Side-chain swaps in a nanobody against a VapC family toxin

The surface the binder covers on this bacterial VapC family toxin, part of a type II toxin-antitoxin system, is made of helices, neighbouring loops and the end of the chain. It mixes nonpolar and aromatic side chains with charged ones. The structures and binding effects described here are a model's estimates, and none has been measured.

Target sequence: MGMNIVLDTNAVLYFLAGRLVDPLPLADYYISVITEIELLSYPLLNKDEETEIIAFLNDVTVLDLTKDVKKSAIYFRRHYRLKLPDALIVATAYSLKATLFTNDIKLLNIAELQVQGLVLKVES

Starting nanobody sequence: QVQLQESGGGLVQAGGSLRLSCAASGSTSSIYFMGWYRQAPGKEREFVAGINRRGTITYADSVKGRFTISRDNDTVYLQMNSLKPEDTAVYYCAAGLGVVSRYEDLIAYWGQGTQVTVSS

Here is the predicted structure of the unmutated complex.
């Protein structure tokens, strides 16, 4: 029985950077189109990095913004004072009834979602 | 655990050269990326140059043509030529663990920094 997981942008970056202590669990993985845009819009992205990002994007489902996602994003942005990208990512997870993986404290406190943190390898 | 030790900083006249070294020790097999950042007083730390295990090299636009990064095993070198007063900064060695890891927030290990001062 698989579960549905939405990764926020930083969760994807930590995964691609090799920073996760544990491998991601078996699940169906989704990201918002906002995350896709953020990943591919890094300035001076080199070929190795772009290839890795594209391979990741081929392994997950990228979800567009729907009318329902926009409505939910407005609610989350107002009630949790979220930045616009975060509100859209949260709304995507909410609309899919998915678990959101994030290390953002504001997002971890959202009552309407199943939200889970990621354990990161040692920081300097 | 990885430790990074920088050396080679100092005072040099404009137009001069310096060579920085960064030696990695410890669990170095986990390192995919090594490179250099710098921070001038009152400014944000900025990327300078990096090299990964596949040999891919990246330079910041401000140093292209003047700086050369190279690697010998677990030691990374930064040859800095045609130095300008604007290059004055603390230079930090950085190590990342994955292909997408050279961005400041994703760097796993930092050195202590070495001062480079370029006088006019």
């Amino acid at each position: 029985m698989g579960m549905n997981i939405v990764l926020d942008t930083n969760a994807v970056l930590y995964f691609l950077a090799g920073r996760l202590v544990d491998p991601l669990p078996l699940a169906d993985y989704y990201i918002s189109v906002i995350t896709e845009i953020e990943l591919l819009s890094y300035p001076l992205l080199n070929k190795d990095e772009e290839t890795e990002i594209i391979a990741f994007l081929n392994d997950v489902t990228v979800l567009d913004l729907t009318k329902d996602v926009k409505k939910s994003a407005i609610y989350f942005r107002r009630h949790y004072r979220l930045k616009l990208p975060d509100a859209l990512i949260v709304a995507t997870a909410y609309s899919l009834k998915a678990t959101l993986f994030t290390n953002d404290i504001k997002l971890l406190n959202i009552a309407e979602l199943q939200v889970q943190g990621l354990v990161l390898k040692v920081e300097s | 655990q990885v430790q990074l030790q920088e050396s080679g900083g100092g005072l040099v006249q404009a137009g001069g050269s310096l060579r920085l070294s960064c030696a990695a020790s410890g669990s170095t097999s986990s390192i995919y990326f090594m490179g250099w950042y710098r921070q001038a007083p009152g400014k944000e730390r900025e990327f300078v140059a990096g090299i990964n295990r596949r040999g891919t090299i990246t330079y910041a636009d401000s140093v292209k043509g003047r700086f050369t990064i190279s690697r010998d095993n677990d030691t990374v070198y930064l040859q800095m030529n045609s130095l300008k007063p604007e290059d004055t900064a603390v230079y930090y060695c950085a190590a990342g663990l994955g292909v997408v890891s050279r961005y400041e927030d994703l760097i796993a290990y930092w050195g202590q920094g070495t001062q480079v001062t370029v006088s006019s």

Numbering runs sequentially along each chain, with no antibody scheme. Every swap is in the binder, and each variant is made from and compared with the incumbent, the best design so far. At the start, the binder's CDR2 loop meets target N46 and D48, while its CDR3 loop reaches target residues including L13, A17, Y42 and E49.

Swapping Y to W at position 103 and A to I at position 108, both in CDR3, may render the binder far less potent than the incumbent in predicted binding. Binder Y103 lies against target Y42 and hydrogen-bonds to E49, while binder A108 only grazes target R19 and the chain end. The variant cannot be placed reliably on the target. Tryptophan lacks the tyrosine hydroxyl and needs more room, but neither swap is tested alone.

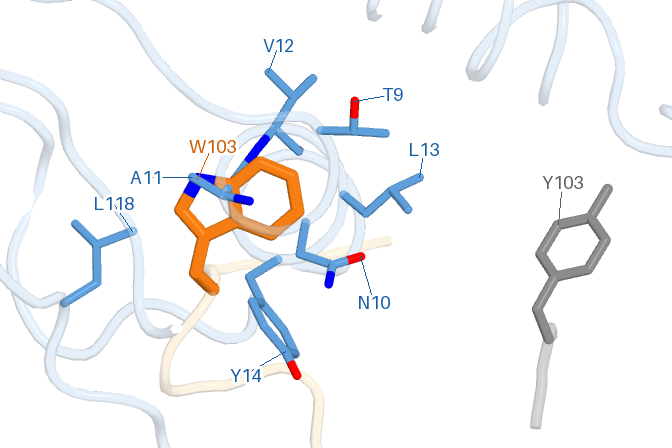
Y to W at position 103, laid onto the earlier pose near target L13 and Y14, with the old side chain gray, the new one orange and target residues blue. Throughout, dashed lines are the polar contacts of just the one model drawn; the discussion ignores those that don't recur across predictions.

Predicted binding strength for the variant with T to S at position 58, V to G at position 99 and Y to H at position 103 seems far lower than for the incumbent. Binder T58, in CDR2, hydrogen-bonds to target N46, and binder V99 touches target D48 and E52. No dependable pose emerges. All three side chains shrink, and glycine may also loosen CDR3, so the cause is unresolved.

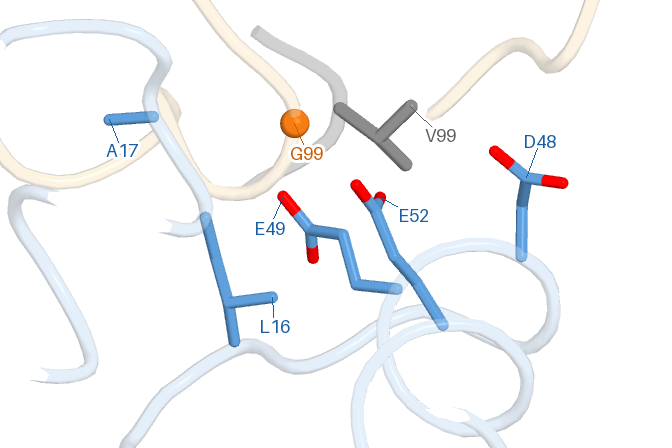
V to G at position 99, with target L16, A17, D48, E49 and E52.

Following a swap of S to F at position 101, modelled binding is enhanced, and the variant becomes the incumbent. The serine touches only target A17. The phenylalanine reaches target L13, L16, Y42, L45, E49 and I53, and its backbone hydrogen-bonds to Y42 and E49. This largely nonpolar pocket suits an aromatic ring, whose burial probably explains the gain. Nearby, binder V99 gains a backbone hydrogen bond to target L16 and binder L97 meets target G18, while V99 and V100 lose contact with target D48 and L16, respectively.

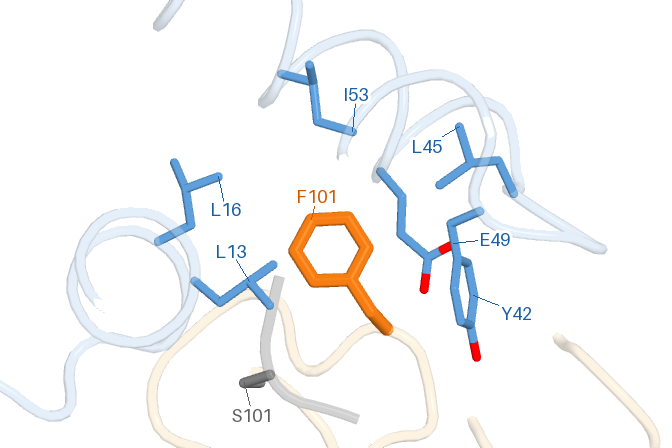
S to F at position 101, with the old binder laid onto the new pose beside target L13, L16, Y42, L45, E49 and I53.

Together, V to I at position 99, R to W at position 102 and Y to K at position 103 push predicted binding upward, and all three are carried forward. Binder I99 keeps the valine's backbone bond to target L16 and its contacts with E49 and E52. Binder W102, like the arginine, rests on target L44, which binder F47 and T58 now also touch. Binder K103 keeps target Y42 and adds L13, though binder F101 loses target L45 and its backbone bond to E49. Better cover of the nonpolar L44 may help, but no single swap can be credited.

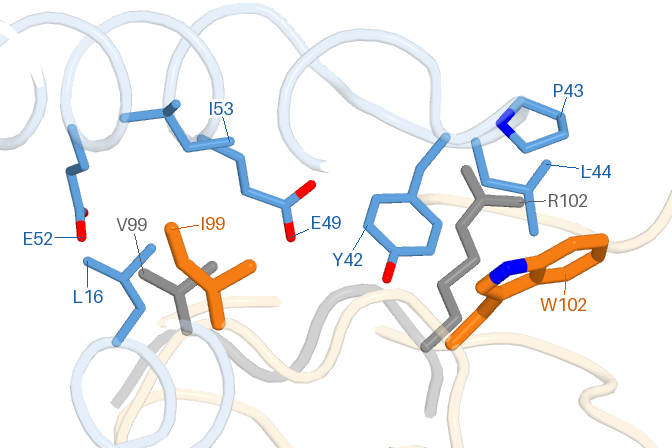
V to I at position 99 and R to W at position 102, with target L16, Y42, L44, E49 and E52.

With N to H at position 52 and G to A at position 98, predicted affinity will probably decrease sharply. Binder N52, in CDR2, only brushes target N46 and D48, whereas binder G98 forms a backbone hydrogen bond with target A17. The variant's position on the target is uncertain. So close an approach of two backbones may leave no room for alanine's methyl group.

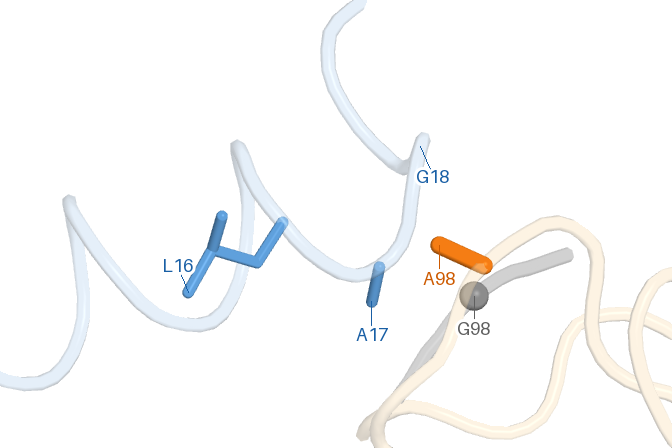
G to A at position 98, with target L16, A17 and G18.

With the incumbent as the baseline, R to N at position 54 plus G to A at position 98 greatly lowers computed affinity. Binder R54 forms a salt bridge with target D48, which the shorter, neutral asparagine cannot do. Again there is no reliable pose. The alanine shared with the previous variant is a plausible cause, although the missing charge could also matter.

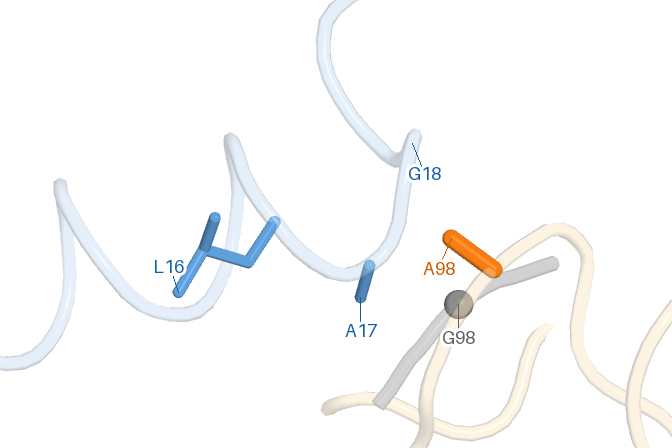
G to A at position 98 in this variant, beside target L16, A17 and G18.

Swapping T to R at position 58 and I to V at position 99 may render the binder much less potent than the incumbent in predicted binding. Binder T58 sits against target L44, and I99 against target E49 and E52. The model cannot settle on a pose. Valine at 99 is compatible with earlier complexes, so suspicion falls more on the long, charged arginine beside a nonpolar leucine.

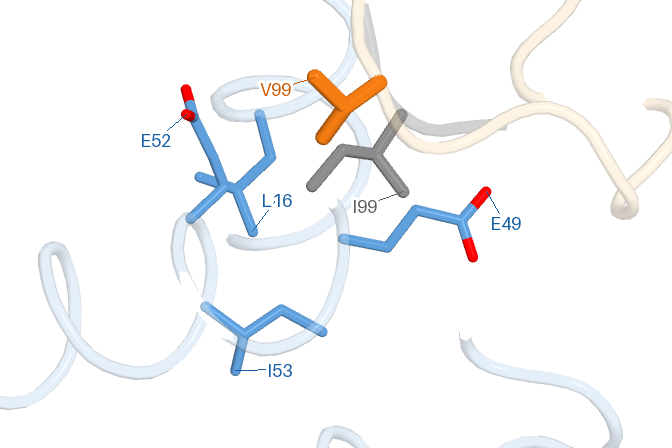
I to V at position 99, with target L16, E49, E52 and I53.

Modelled binding strength for the variant with Y to L at position 32, in CDR1, seems far lower than for the incumbent. The tyrosine lies against target E52 and hydrogen-bonds to it. Leucine makes no lasting contact with the target, and binder K103 also loses target L13. As this swap stands alone, it suggests that the ring's reach and its hydroxyl matter at this acidic site.

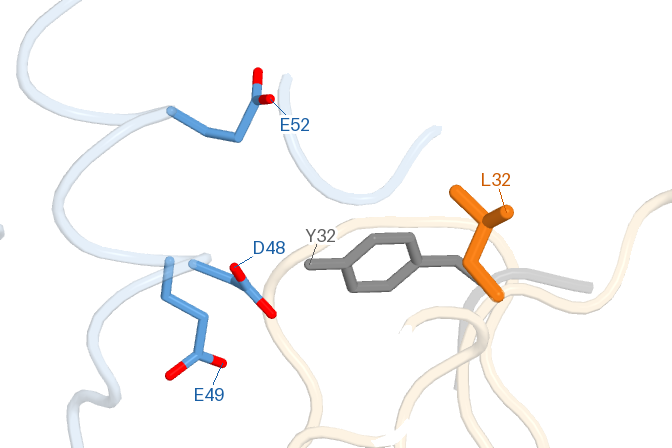
Y to L at position 32, with target D48, E49 and E52.

Following T to I at position 58 and F to W at position 101, predicted binding is sharply reduced. In the incumbent, binder T58 touches target L44, and F101 sits among target L13, L16, L39, Y42 and I53. The variant has no trustworthy placement. Tryptophan may overfill the pocket, but isoleucine also adds bulk and removes a hydroxyl at 58.

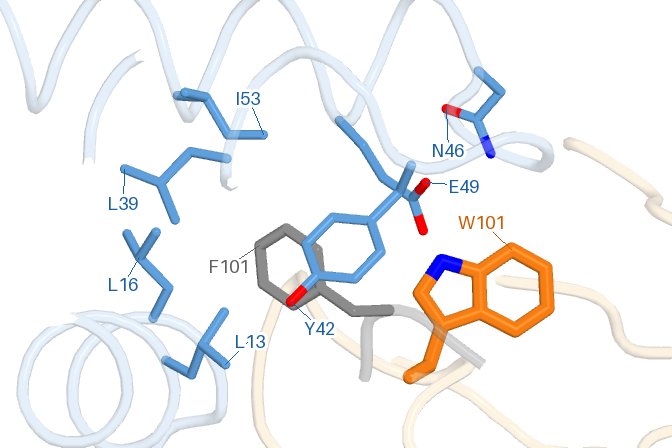
F to W at position 101, laid onto the earlier pose among target L13, L16, L39, Y42 and I53.

In combination, I to V at position 99, F to A at position 101 and I to M at position 107 push computed binding downward. Binder A101 loses the ring's pocket contacts and makes only a backbone hydrogen bond to target E49. Binder V99 adds target D48 but loses the backbone bond to L16, while position 107 stays at the fringe of target R19 with either side chain. Binder V100 gains target L16 and E49, and K103 loses target L13. The vacated pocket is the likeliest cause of the decline.

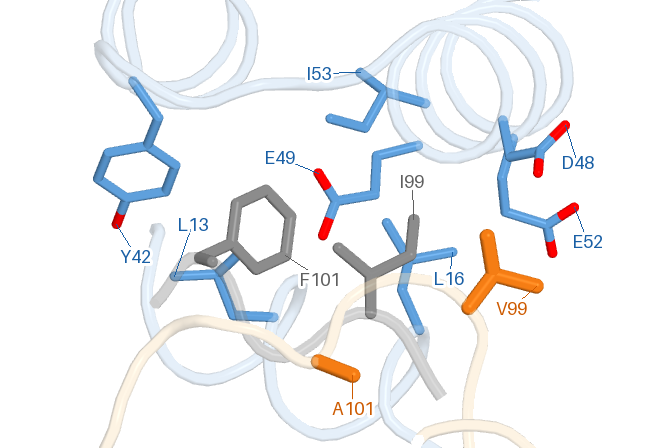
I to V at position 99 and F to A at position 101, with target L13, L16, Y42, E49, E52 and I53.

With T to I at position 58 and F to Y at position 101, predicted affinity will probably fall steeply. No reliable pose replaces the incumbent's contacts with target L44 and the pocket. A tyrosine hydroxyl could be costly to bury among leucines. However, this variant and the one with W101 both carry I58, which could account for both results.

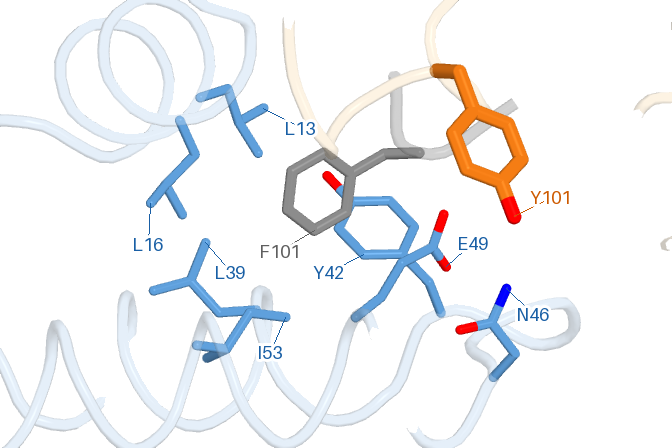
F to Y at position 101, laid onto the earlier pose among target L13, L16, L39, Y42 and I53.

Against the incumbent baseline, D to E at position 105 plus A to F at position 108 raises modelled affinity, and both swaps are kept. Position 105 hydrogen-bonds to target R19 through its backbone with either residue. Binder F108 lies against target R19, K121, V122 and E123, a patch the alanine hardly reaches, and binder F101 regains target L45. The larger side chain can cover the valine and the carbon stems of the charged residues. That makes 108 the likelier source of the gain, though it is not isolated.

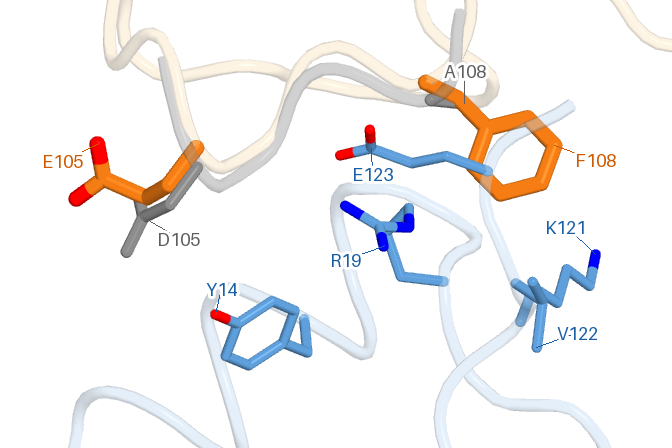
A to F at position 108 and D to E at position 105, with target Y14, R19, K121, V122 and E123.

Swapping L to R at position 106 and F to Y at position 108 may render the binder far less potent than the incumbent in predicted binding. Binder L106 rests on target L13, Y14 and A17, and F108 on the chain end. The variant cannot be positioned with confidence. A charge on the largely nonpolar site under 106 is a plausible cause, but the added hydroxyl at 108 cannot be excluded.

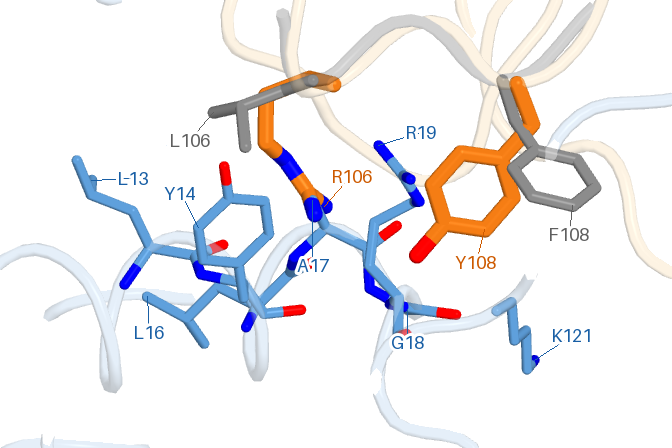
L to R at position 106 and F to Y at position 108, laid onto the earlier pose near target L13, Y14, A17, R19 and K121.

Predicted binding strength for the variant with W to L at position 102 and F to I at position 108 seems higher than for the incumbent, which it replaces. Binder L102 keeps contact with target L44 but gives up the tryptophan's hydrogen bond to that residue's backbone and its contact with E49. Binder I108 keeps target R19, K121 and V122, loses E123 and adds a backbone hydrogen bond to S124. These exchanges do not clearly explain the gain.

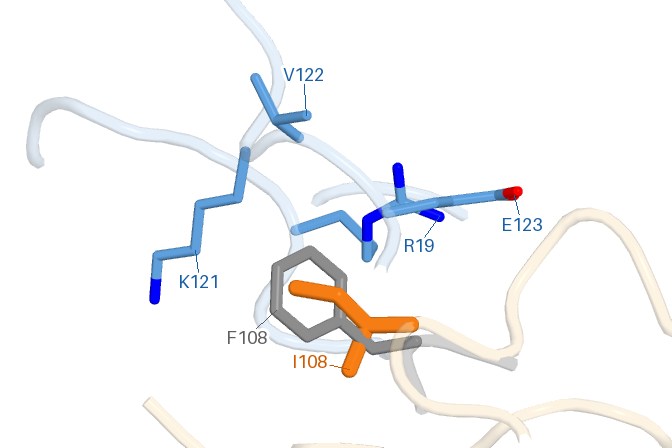
F to I at position 108, with target R19, K121, V122 and E123.

Following F to S at position 101 and L to W at position 102, computed binding is greatly reduced. Binder S101 hydrogen-bonds to target E49 but leaves the pocket unfilled. Binder W102 touches target Y42 and L44 and also bonds to E49, while binder Y32 loses target E52. Since earlier incumbents accommodate W102, the loss probably stems mainly from 101, with the new polar bonds failing to make up for the buried ring.

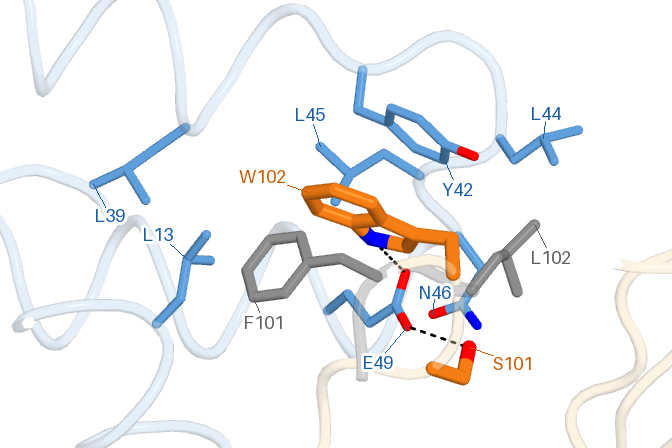
F to S at position 101 and L to W at position 102, with target L13, L39, Y42, L44, L45 and E49.

A lone swap of I to F at position 108 leaves predicted binding about where it is, and the incumbent stays. The phenylalanine covers target R19, K121 and V122 and regains E123, but lacks the backbone bond to S124. Binder Y32 also lies less closely against target E52. Either side chain seems to serve at 108, which suggests that the earlier paired gain owes more to leucine at 102.

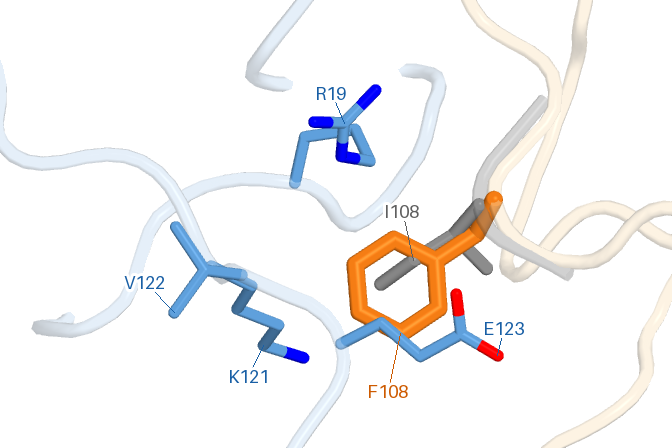
I to F at position 108, with target R19, K121, V122 and E123.

The best design overall differs from the start by I99, F101, L102, K103, E105 and I108, all in CDR3. Its interface is modelled with confidence, and its predicted binding is far stronger than the starting design's.

Final nanobody sequence: QVQLQESGGGLVQAGGSLRLSCAASGSTSSIYFMGWYRQAPGKEREFVAGINRRGTITYADSVKGRFTISRDNDTVYLQMNSLKPEDTAVYYCAAGLGIVFLKEELIIYWGQGTQVTVSS

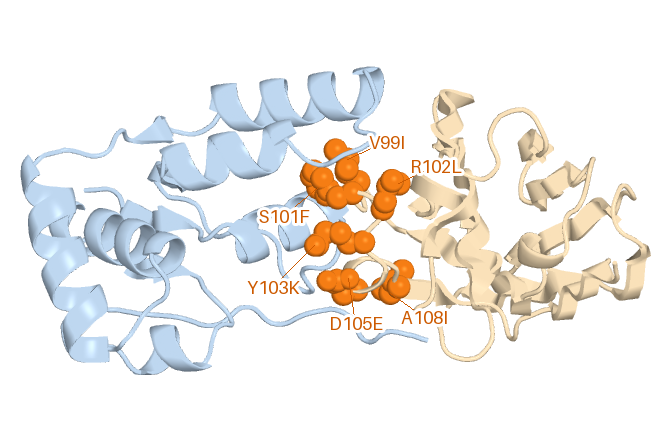
The whole final complex, with the target pale blue, the binder pale orange and side chains that differ from the start as orange spheres.

The predictions favor a binder anchored by phenylalanine at 101, in the pocket formed by target L13, L16, L39, Y42, L45 and I53, and by tyrosine at 32, bonded to target E52. Single swaps support both. Around these, they favor nonpolar side chains: leucine at 102 on target L44, leucine at 106 on target L13, Y14 and A17, and isoleucine or phenylalanine at 108 against target R19, K121 and V122. Binder G98 and I99 supply backbone bonds to target A17 and L16, while binder R54, T56 and T58 meet the polar edge at target N46 and D48.

The predictions disfavor leucine at 32 and small residues at 101. On weaker evidence, drawn from variants with several swaps, they also caution against larger or more polar rings at 101, alanine at 98, bulkier side chains at 58 and arginine at 106.